Q: The target is the putative 60S ribosomal protein L27-A from Entamoeba, with this sequence: MSKILAPGRVVIILSGRFAGKKAVVSSVNLQGTKDRKYGFVTVVGVERAPLKITRKMSAKVQQMRTSVKSFCKVINVNHVMPTKYTVSLDQFNLIKEVKINTFEAGKVYPISQKKAISSQFAEEYRKGKESWLFTKLRF

The starting minibinder is: SARERFFERARRDLVELFRDVMRELTSDPAARREFERRIMAHSRRAIRIARERSAEAGLRFLNRALYALFDEFEAAQ

The two are predicted to dock like this:
């Protein structure tokens, strides 16, 4: 399983508030801990996807339409579905910085990290990168 | 419907992923045939669950079943 659920893997959340949302694996603990005796993953995902933009739109409009709302959550491995897609963690390096020592089960991640990750997602979207991550789960 | 299309695409992608991982695990044609048979049985069951309960329930079942199946075959080498 570690080869399938590895950092950079794009997953779909199957349960909870973010069910149906896409996320990227930040870290994996398949053994569990004394307090959490099941395998879990930390994921960073897209809660609200960016809108399409065109060359005719002003830079201000393009920036507004490409905003991304992100989330971070620790989830039971059985509640995330792996996909064939992966992202480059060199390009999405802030995902690696959201590690176990920043988040515990049930904790909300810091607003400054959320804003920085959302900005990185928006920047990569404007470059045309990782289109599947930002596509809604329709077709 | 959009939920039916989502379920079908996700189900197919999940099955394809586990086929690929199984191919990397072993080249034994008997093991590959048995794995394929069991994948398709789980996939049919996931379809029934999605119809009877929800797309999300069907995918949760399939996800859990395929992880367990792969772990079984990995342990057997």
């Amino acid at each position: 399983m570690s080869k399938i659920l590895a950092p950079g893997r794009v997953v779909i959340i199957l349960s909870g508030r973010f069910a149906g949302k896409k996320a990227v694996v930040s870290s994996v603990n398949l053994q569990g801990t004394k307090d959490r005796k099941y395998g879990f993953v930390t994921v960073v995902g897209v809660e609200r996807a960016p809108l399409k933009i065109t060359r005719k739109m002003s830079a201000k409009v393009q920036q507004m339409r490409t905003s991304v709302k992100s989330f971070c959550k620790v989830i039971n491995v059985n509640h995330v579905m792996p996909t064939k897609y992966t992202v480059s963690l060199d390009q999405f390096n802030l995902i690696k910085e959201v590690k176990i020592n920043t988040f515990e089960a049930g904790k909300v991640y810091p607003i400054s990290q959320k804003k920085a990750i959302s900005s990185q997602f928006a920047e990569e979207y404007r470059k045309g990168k990782e289109s599947w991550l930002f596509t809604k789960l329709r077709f | 419907s959009a939920r039916e299309r989502f379920f079908e695409r996700a189900r197919r992608d999940l099955v394809e992923l586990f086929r690929d991982v199984m191919r990397e695990l072993t080249s034994d044609p008997a093991a590959r045939r048995e794995f394929e048979r069991r994948i398709m049985a789980h996939s049919r069951r996931a379809i029934r669950i999605a119809r009877e309960r929800s797309a999300e329930a069907g995918l949760r079942f399939l996800n859990r079943a395929l992880y367990a199946l792969f772990d079984e075959f990995e342990a057997a080498q």

A: The structures and binding effects discussed here are computed rather than measured, and may be mistaken.

Q: Is Leu59Lys in the binder bad news for binding?

A: Yes, predicted binding suffers. Leu59, on the binder's third helix, rests against the target's Met81, and with lysine there the binder has no reliably modelled position on the target. A charged side chain is probably a poor partner for that nonpolar methionine. The starting design remains the baseline, the best design so far, on which each step builds.

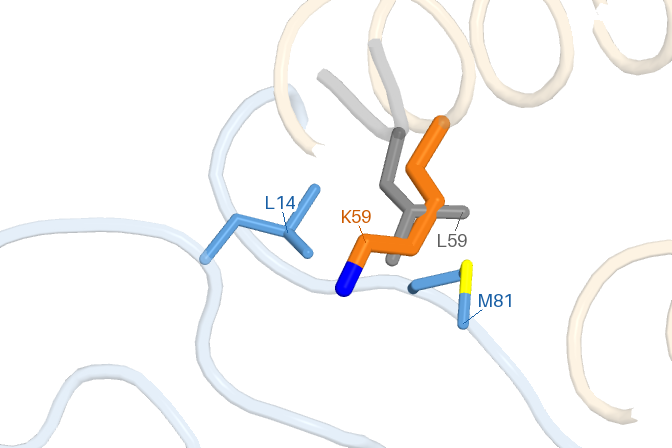
Leu59Lys is shown with the old side chain in gray, the new one in orange, and target residues Leu14 and Met81 in blue. Here and below, any dashes link polar atoms that lie close in one sampled model; the text goes by what most predictions agree on, which may be fewer bonds.

Q: How does Tyr67Ile change affinity for the target?

A: It is predicted to lower it, so the baseline stays. Tyr67, also on helix 3, lies against the target's Met1, Leu5 and Pro82. The isoleucine variant yields no trustworthy bound structure, but a short, branched side chain plausibly cannot span the patch that the broad ring covers.

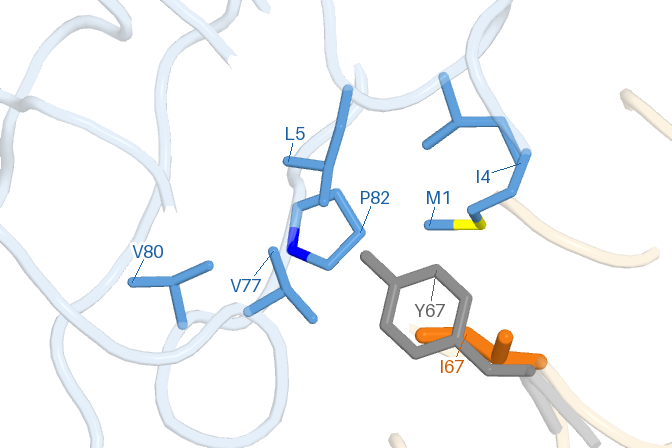
Tyr67Ile is shown with target residues Met1, Ile4, Leu5, Val77, Val80 and Pro82.

Q: What verdict would you give Arg60Met?

A: Favourable; modelled binding goes up. Arg60 on helix 3 touches the target's Leu14 and hydrogen-bonds to its backbone. Methionine gives up that bond but fits against both Leu14 and His79 of the target, while the binder's Ala2 picks up the target's Phe139. A flexible, uncharged side chain may suit this surface better in the present design. Met60 joins the baseline.

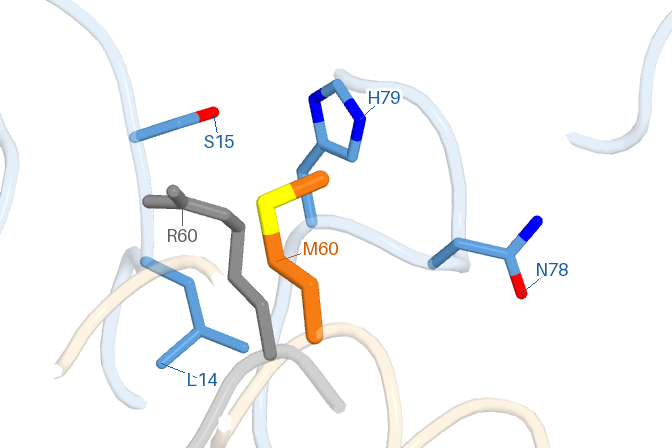
Arg60Met is shown with target residues Leu14, Ser15, Asn78 and His79.

Q: Explain how Leu17Ile changes binding.

A: It leaves predicted binding as is. At this position on helix 1, leucine and isoleucine both meet the target's Pro82 and Thr83. The two are equally large and nonpolar, and the different branching seems to matter little. Leu17 stays.

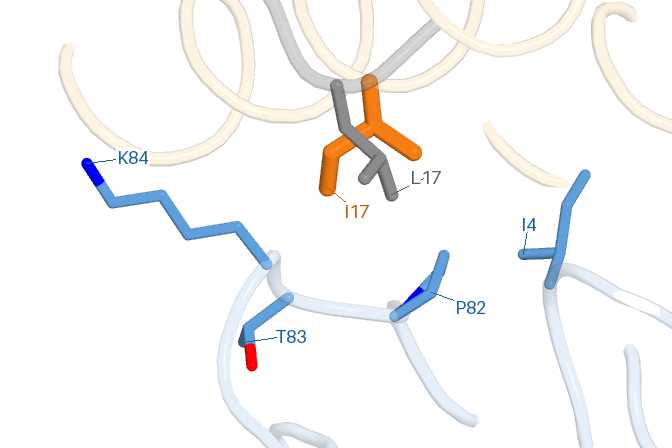
Leu17Ile is shown with target residues Ile4, Pro82, Thr83 and Lys84.

Q: Does Arg5His spell trouble for binding?

A: No, the prediction is neutral. Arg5 on helix 1 only grazes the target's Phe139, and histidine makes no lasting contact, so there is apparently little to lose. The baseline keeps arginine.

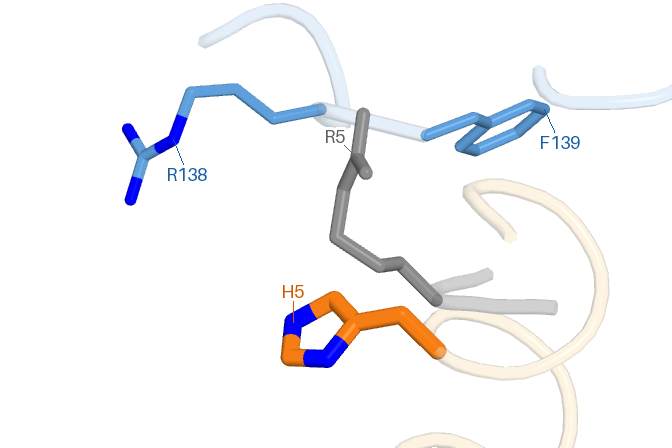
Arg5His is shown with target residues Arg138 and Phe139.

Q: What does Arg9Glu in the binder do to affinity?

A: It is expected to leave it about unchanged. This helix 1 arginine brushes the target's Arg138. Glutamate could in principle pair with that positive charge, but it forms no stable contact. Elsewhere, the binder's Tyr67 gains a hydrogen bond to the backbone of target Val80 and loses touch with target Ile4, and the binder's Ala2 leaves target Phe139. The substitution is not kept.

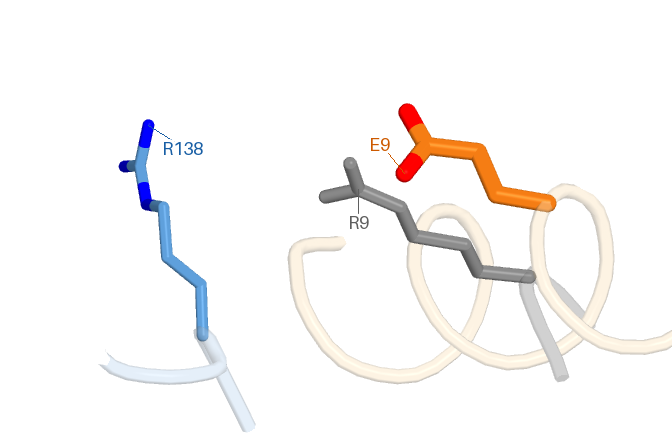
Arg9Glu is shown with the target's Arg138.

Q: What is the verdict on Ala2Lys?

A: Neutral; computed binding is flat. Ala2, at the start of helix 1, sits against the target's Phe139, whereas lysine finds no consistent partner. That small contact seems to contribute little, and the baseline is unchanged.

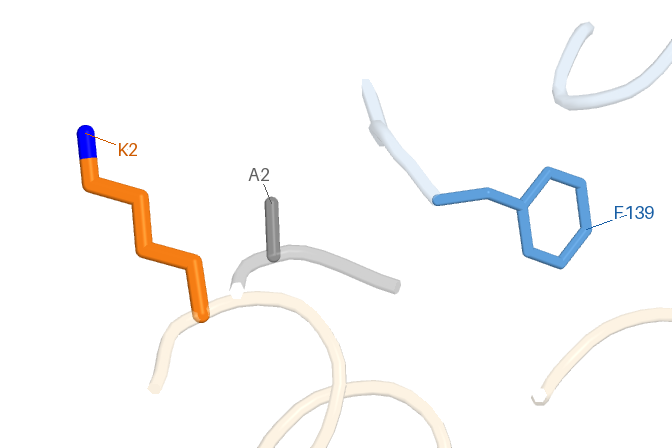
Ala2Lys is shown with the target's Phe139.

Q: Briefly, how does Glu56Ala change binding?

A: It leaves modelled binding about where it is. Glutamate and alanine alike only skim the target's Leu14 from helix 3, which suggests the charge does little here. The binder's Phe6 gains contact with target Ile12, while its Ala2 loses target Phe139. Glu56 stays.

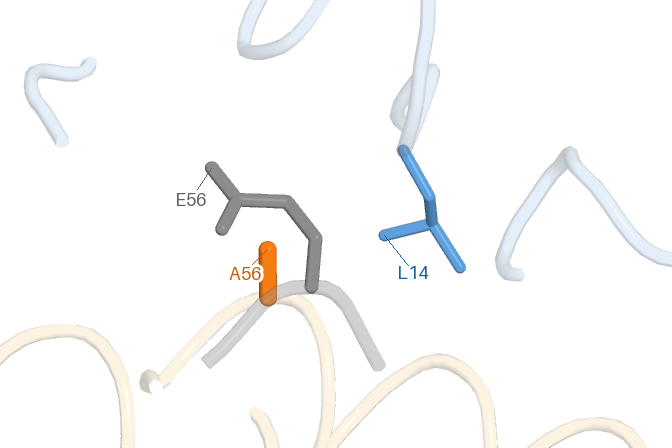
Glu56Ala is shown with the target's Leu14.

Q: Is Leu14Asn, at the binder's own position 14, bad news?

A: No, good news: predicted binding rises. The leucine, on helix 1, leans on the target's Met81 and Pro82. Asparagine keeps the Met81 contact and hydrogen-bonds to the backbone of Pro82. Even a nonpolar residue such as proline offers a backbone carbonyl, and satisfying it with an amide probably explains some of the gain.

Elsewhere, the binder's Phe6 reaches target Ile12 and Gly20, and its Glu16 forms a salt bridge with target Lys84. Its Ala10 and Tyr67 lose contact with target Met81 and Ile4, respectively. Asn14 is carried forward.

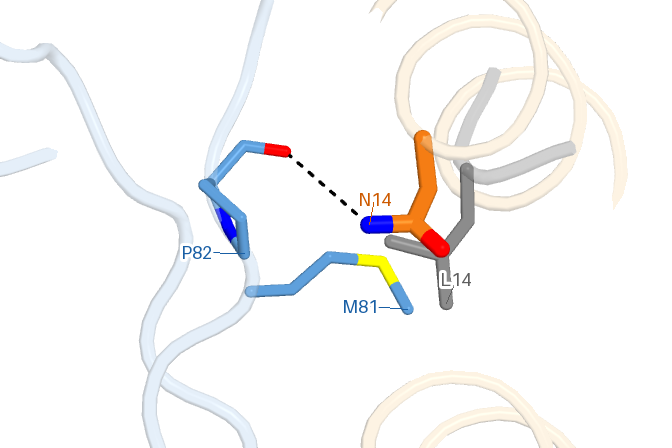
Leu14Asn is shown with target residues Met81 and Pro82.

Q: How does Phe18Tyr change affinity?

A: It is predicted to raise it greatly, and Tyr18 enters the baseline. Either ring lies against the target's Ile4 from helix 1, and the added hydroxyl shows no hydrogen bond to the target, so the local contacts do not explain the gain.

The differences appear elsewhere. The binder's Asp13 forms a backbone-to-backbone hydrogen bond with target Lys84, its Leu17 meets target Ile4, and its Leu62 meets target Met81. Tyrosine may help the whole binder settle more closely.

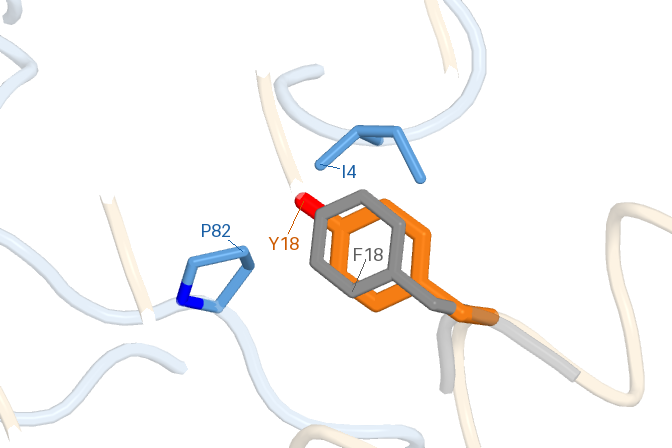
Phe18Tyr is shown with target residues Ile4 and Pro82.

Q: How would you judge Glu74Pro?

A: Very unfavourable; computed binding falls sharply. In the baseline, Glu74 near the end of helix 3 hydrogen-bonds to the backbone of the target's Met1. With proline, no dependable bound arrangement emerges. Proline lacks both the carboxylate and the backbone NH that a helix relies on, so it may remove the bond and distort the helix together. Glu74 stays.

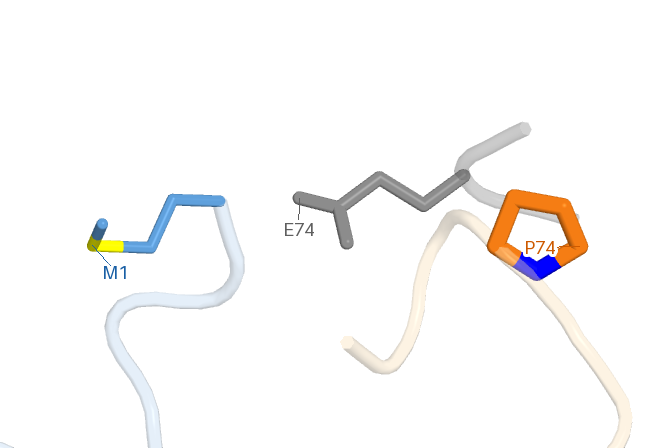
Glu74Pro is shown with the target's Met1.

Q: In short, what does Leu17Tyr do to binding?

A: It erodes predicted binding. Leu17 now nestles among the target's Ile4, Pro82, Thr83 and Lys84. Tyrosine keeps those partners, adds packing and a hydrogen bond with the target's Arg9, and bonds to the backbone of target Ile4. The binder's Asp71 also gains a hydrogen bond to the backbone of target Met1.

However, the binder's Asp13 loses its contact with target Thr83 and its backbone bond with target Lys84, and the binder's Glu16 no longer lies against that lysine. The bulky ring may push this part of helix 1 away, costing more than the new contacts return. The baseline keeps leucine.

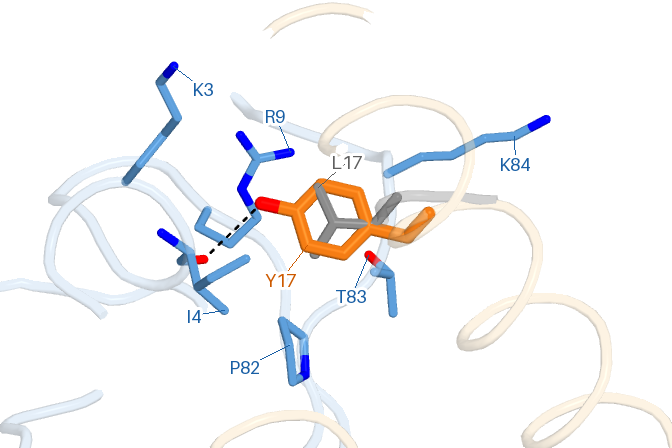
Leu17Tyr is shown with target residues Lys3, Ile4, Arg9, Pro82, Thr83 and Lys84.

Q: Is Leu17Pro bad news for binding?

A: Yes, modelled binding suffers badly, and the baseline stands. Proline still touches the target's Thr83 and Lys84 but misses its Ile4 and Pro82. On the binder's helix 3, Leu62 and Tyr67 part from target Met81 and Ile4, respectively, and Glu74 loses its bond to target Met1. Such distant losses suggest that a proline within helix 1 disturbs the whole binding face.

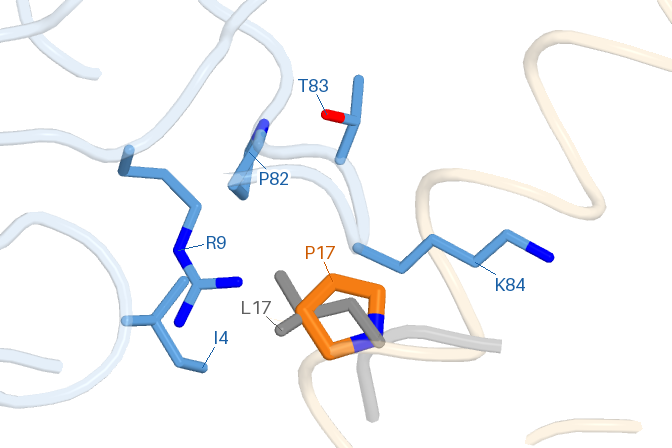
Leu17Pro is shown with target residues Ile4, Arg9, Pro82, Thr83 and Lys84.

Q: How does Leu17Ala affect affinity?

A: Predicted affinity stays about level. Alanine, like proline, keeps the target's Thr83 and Lys84 and loses its Ile4 and Pro82. The binder's Asp71 gains a hydrogen bond to the backbone of target Met1, which may compensate a little. Leucine's extra reach thus seems dispensable, and proline's cost more likely comes from its effect on the backbone. Leu17 remains in the baseline.

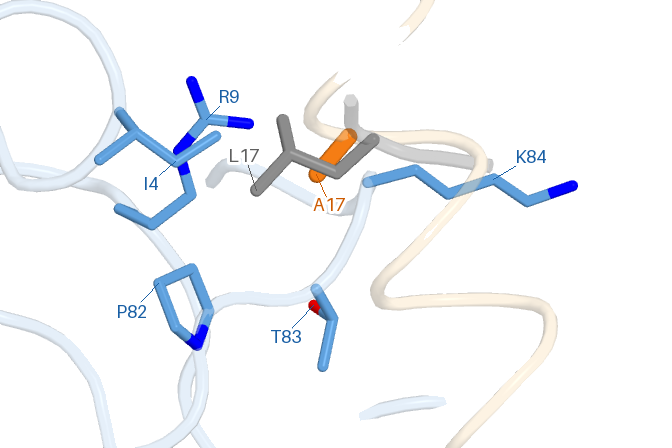
Leu17Ala is shown with target residues Ile4, Arg9, Pro82, Thr83 and Lys84.

Q: What verdict would you give Met60Arg, which restores the starting residue?

A: Neutral; computed binding hardly moves. Arginine keeps methionine's contact with the target's Leu14 but not with its His79. Methionine's earlier advantage may depend on the rest of the interface, which now includes the binder's Asn14 and Tyr18, though the contacts do not settle why. Met60 stays.

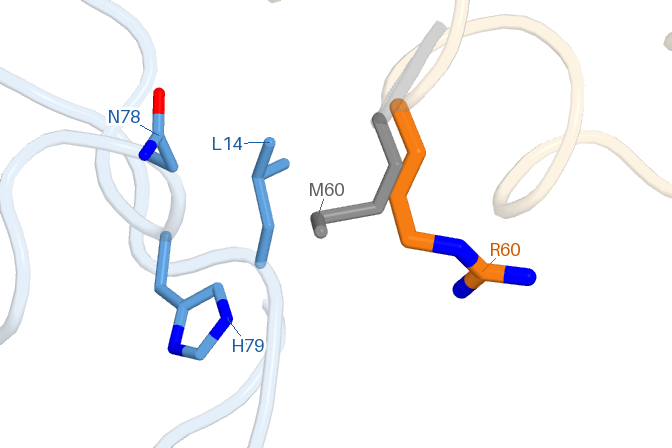
Met60Arg is shown with target residues Leu14, Asn78 and His79.

Q: Explain briefly how Asn14Ala changes binding.

A: It weakens predicted binding, so Asn14 is retained. Alanine cannot make asparagine's hydrogen bond to the backbone of target Pro82 and scarcely reaches target Met81. The binder's Asp13 also loses target Thr83 and its backbone bond with target Lys84, and the binder's Glu16 stops resting on that lysine. The same neighbouring losses accompany Leu17Tyr, which suggests that this stretch matters and that asparagine helps hold it in place.

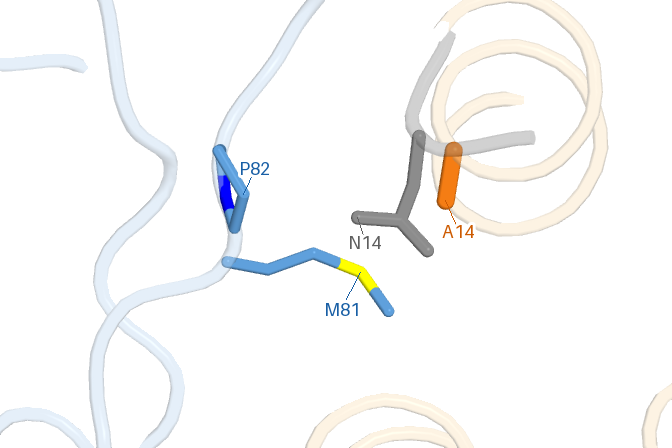
Asn14Ala is shown with target residues Met81 and Pro82.

Q: Which design comes out best overall?

A: The one carrying Arg60Met, Leu14Asn and Phe18Tyr. It is predicted to bind far better than the start, with a confidently modelled interface. Its sequence is: SARERFFERARRDNVELYRDVMRELTSDPAARREFERRIMAHSRRAIRIARERSAEAGLMFLNRALYALFDEFEAAQ

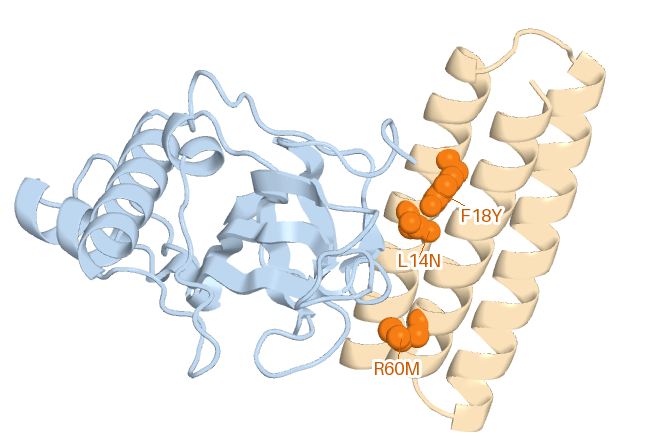
The whole final complex is shown with the target in pale blue, the binder in pale orange, and the side chains that differ from the start as orange spheres.

Q: What does this target want from a binder?

A: The predictions favour nonpolar cover for the target's Ile4, Leu14, Met81 and Pro82, combined with hydrogen bonds to its backbone between Val77 and Lys84. On the binder's helix 1, they prefer asparagine's small amide at 14 to leucine or alanine, and tyrosine at 18 to phenylalanine. The neighbouring Asp13 and Glu16 appear best kept close to the target's Lys84. Binder position 17 accepts small or medium aliphatic side chains.

On helix 3, they favour a nonpolar leucine at 59 and tyrosine's broad ring at 67, which joins Asn63 in bonding to the target's backbone. Methionine at 60 helps or is neutral, depending on context, while the substitutions at binder positions 2, 5, 9 and 56 make little difference. The predictions argue against lysine at 59, isoleucine at 67, a bulky tyrosine at 17 despite its extra contacts, and above all proline at 17 or 74.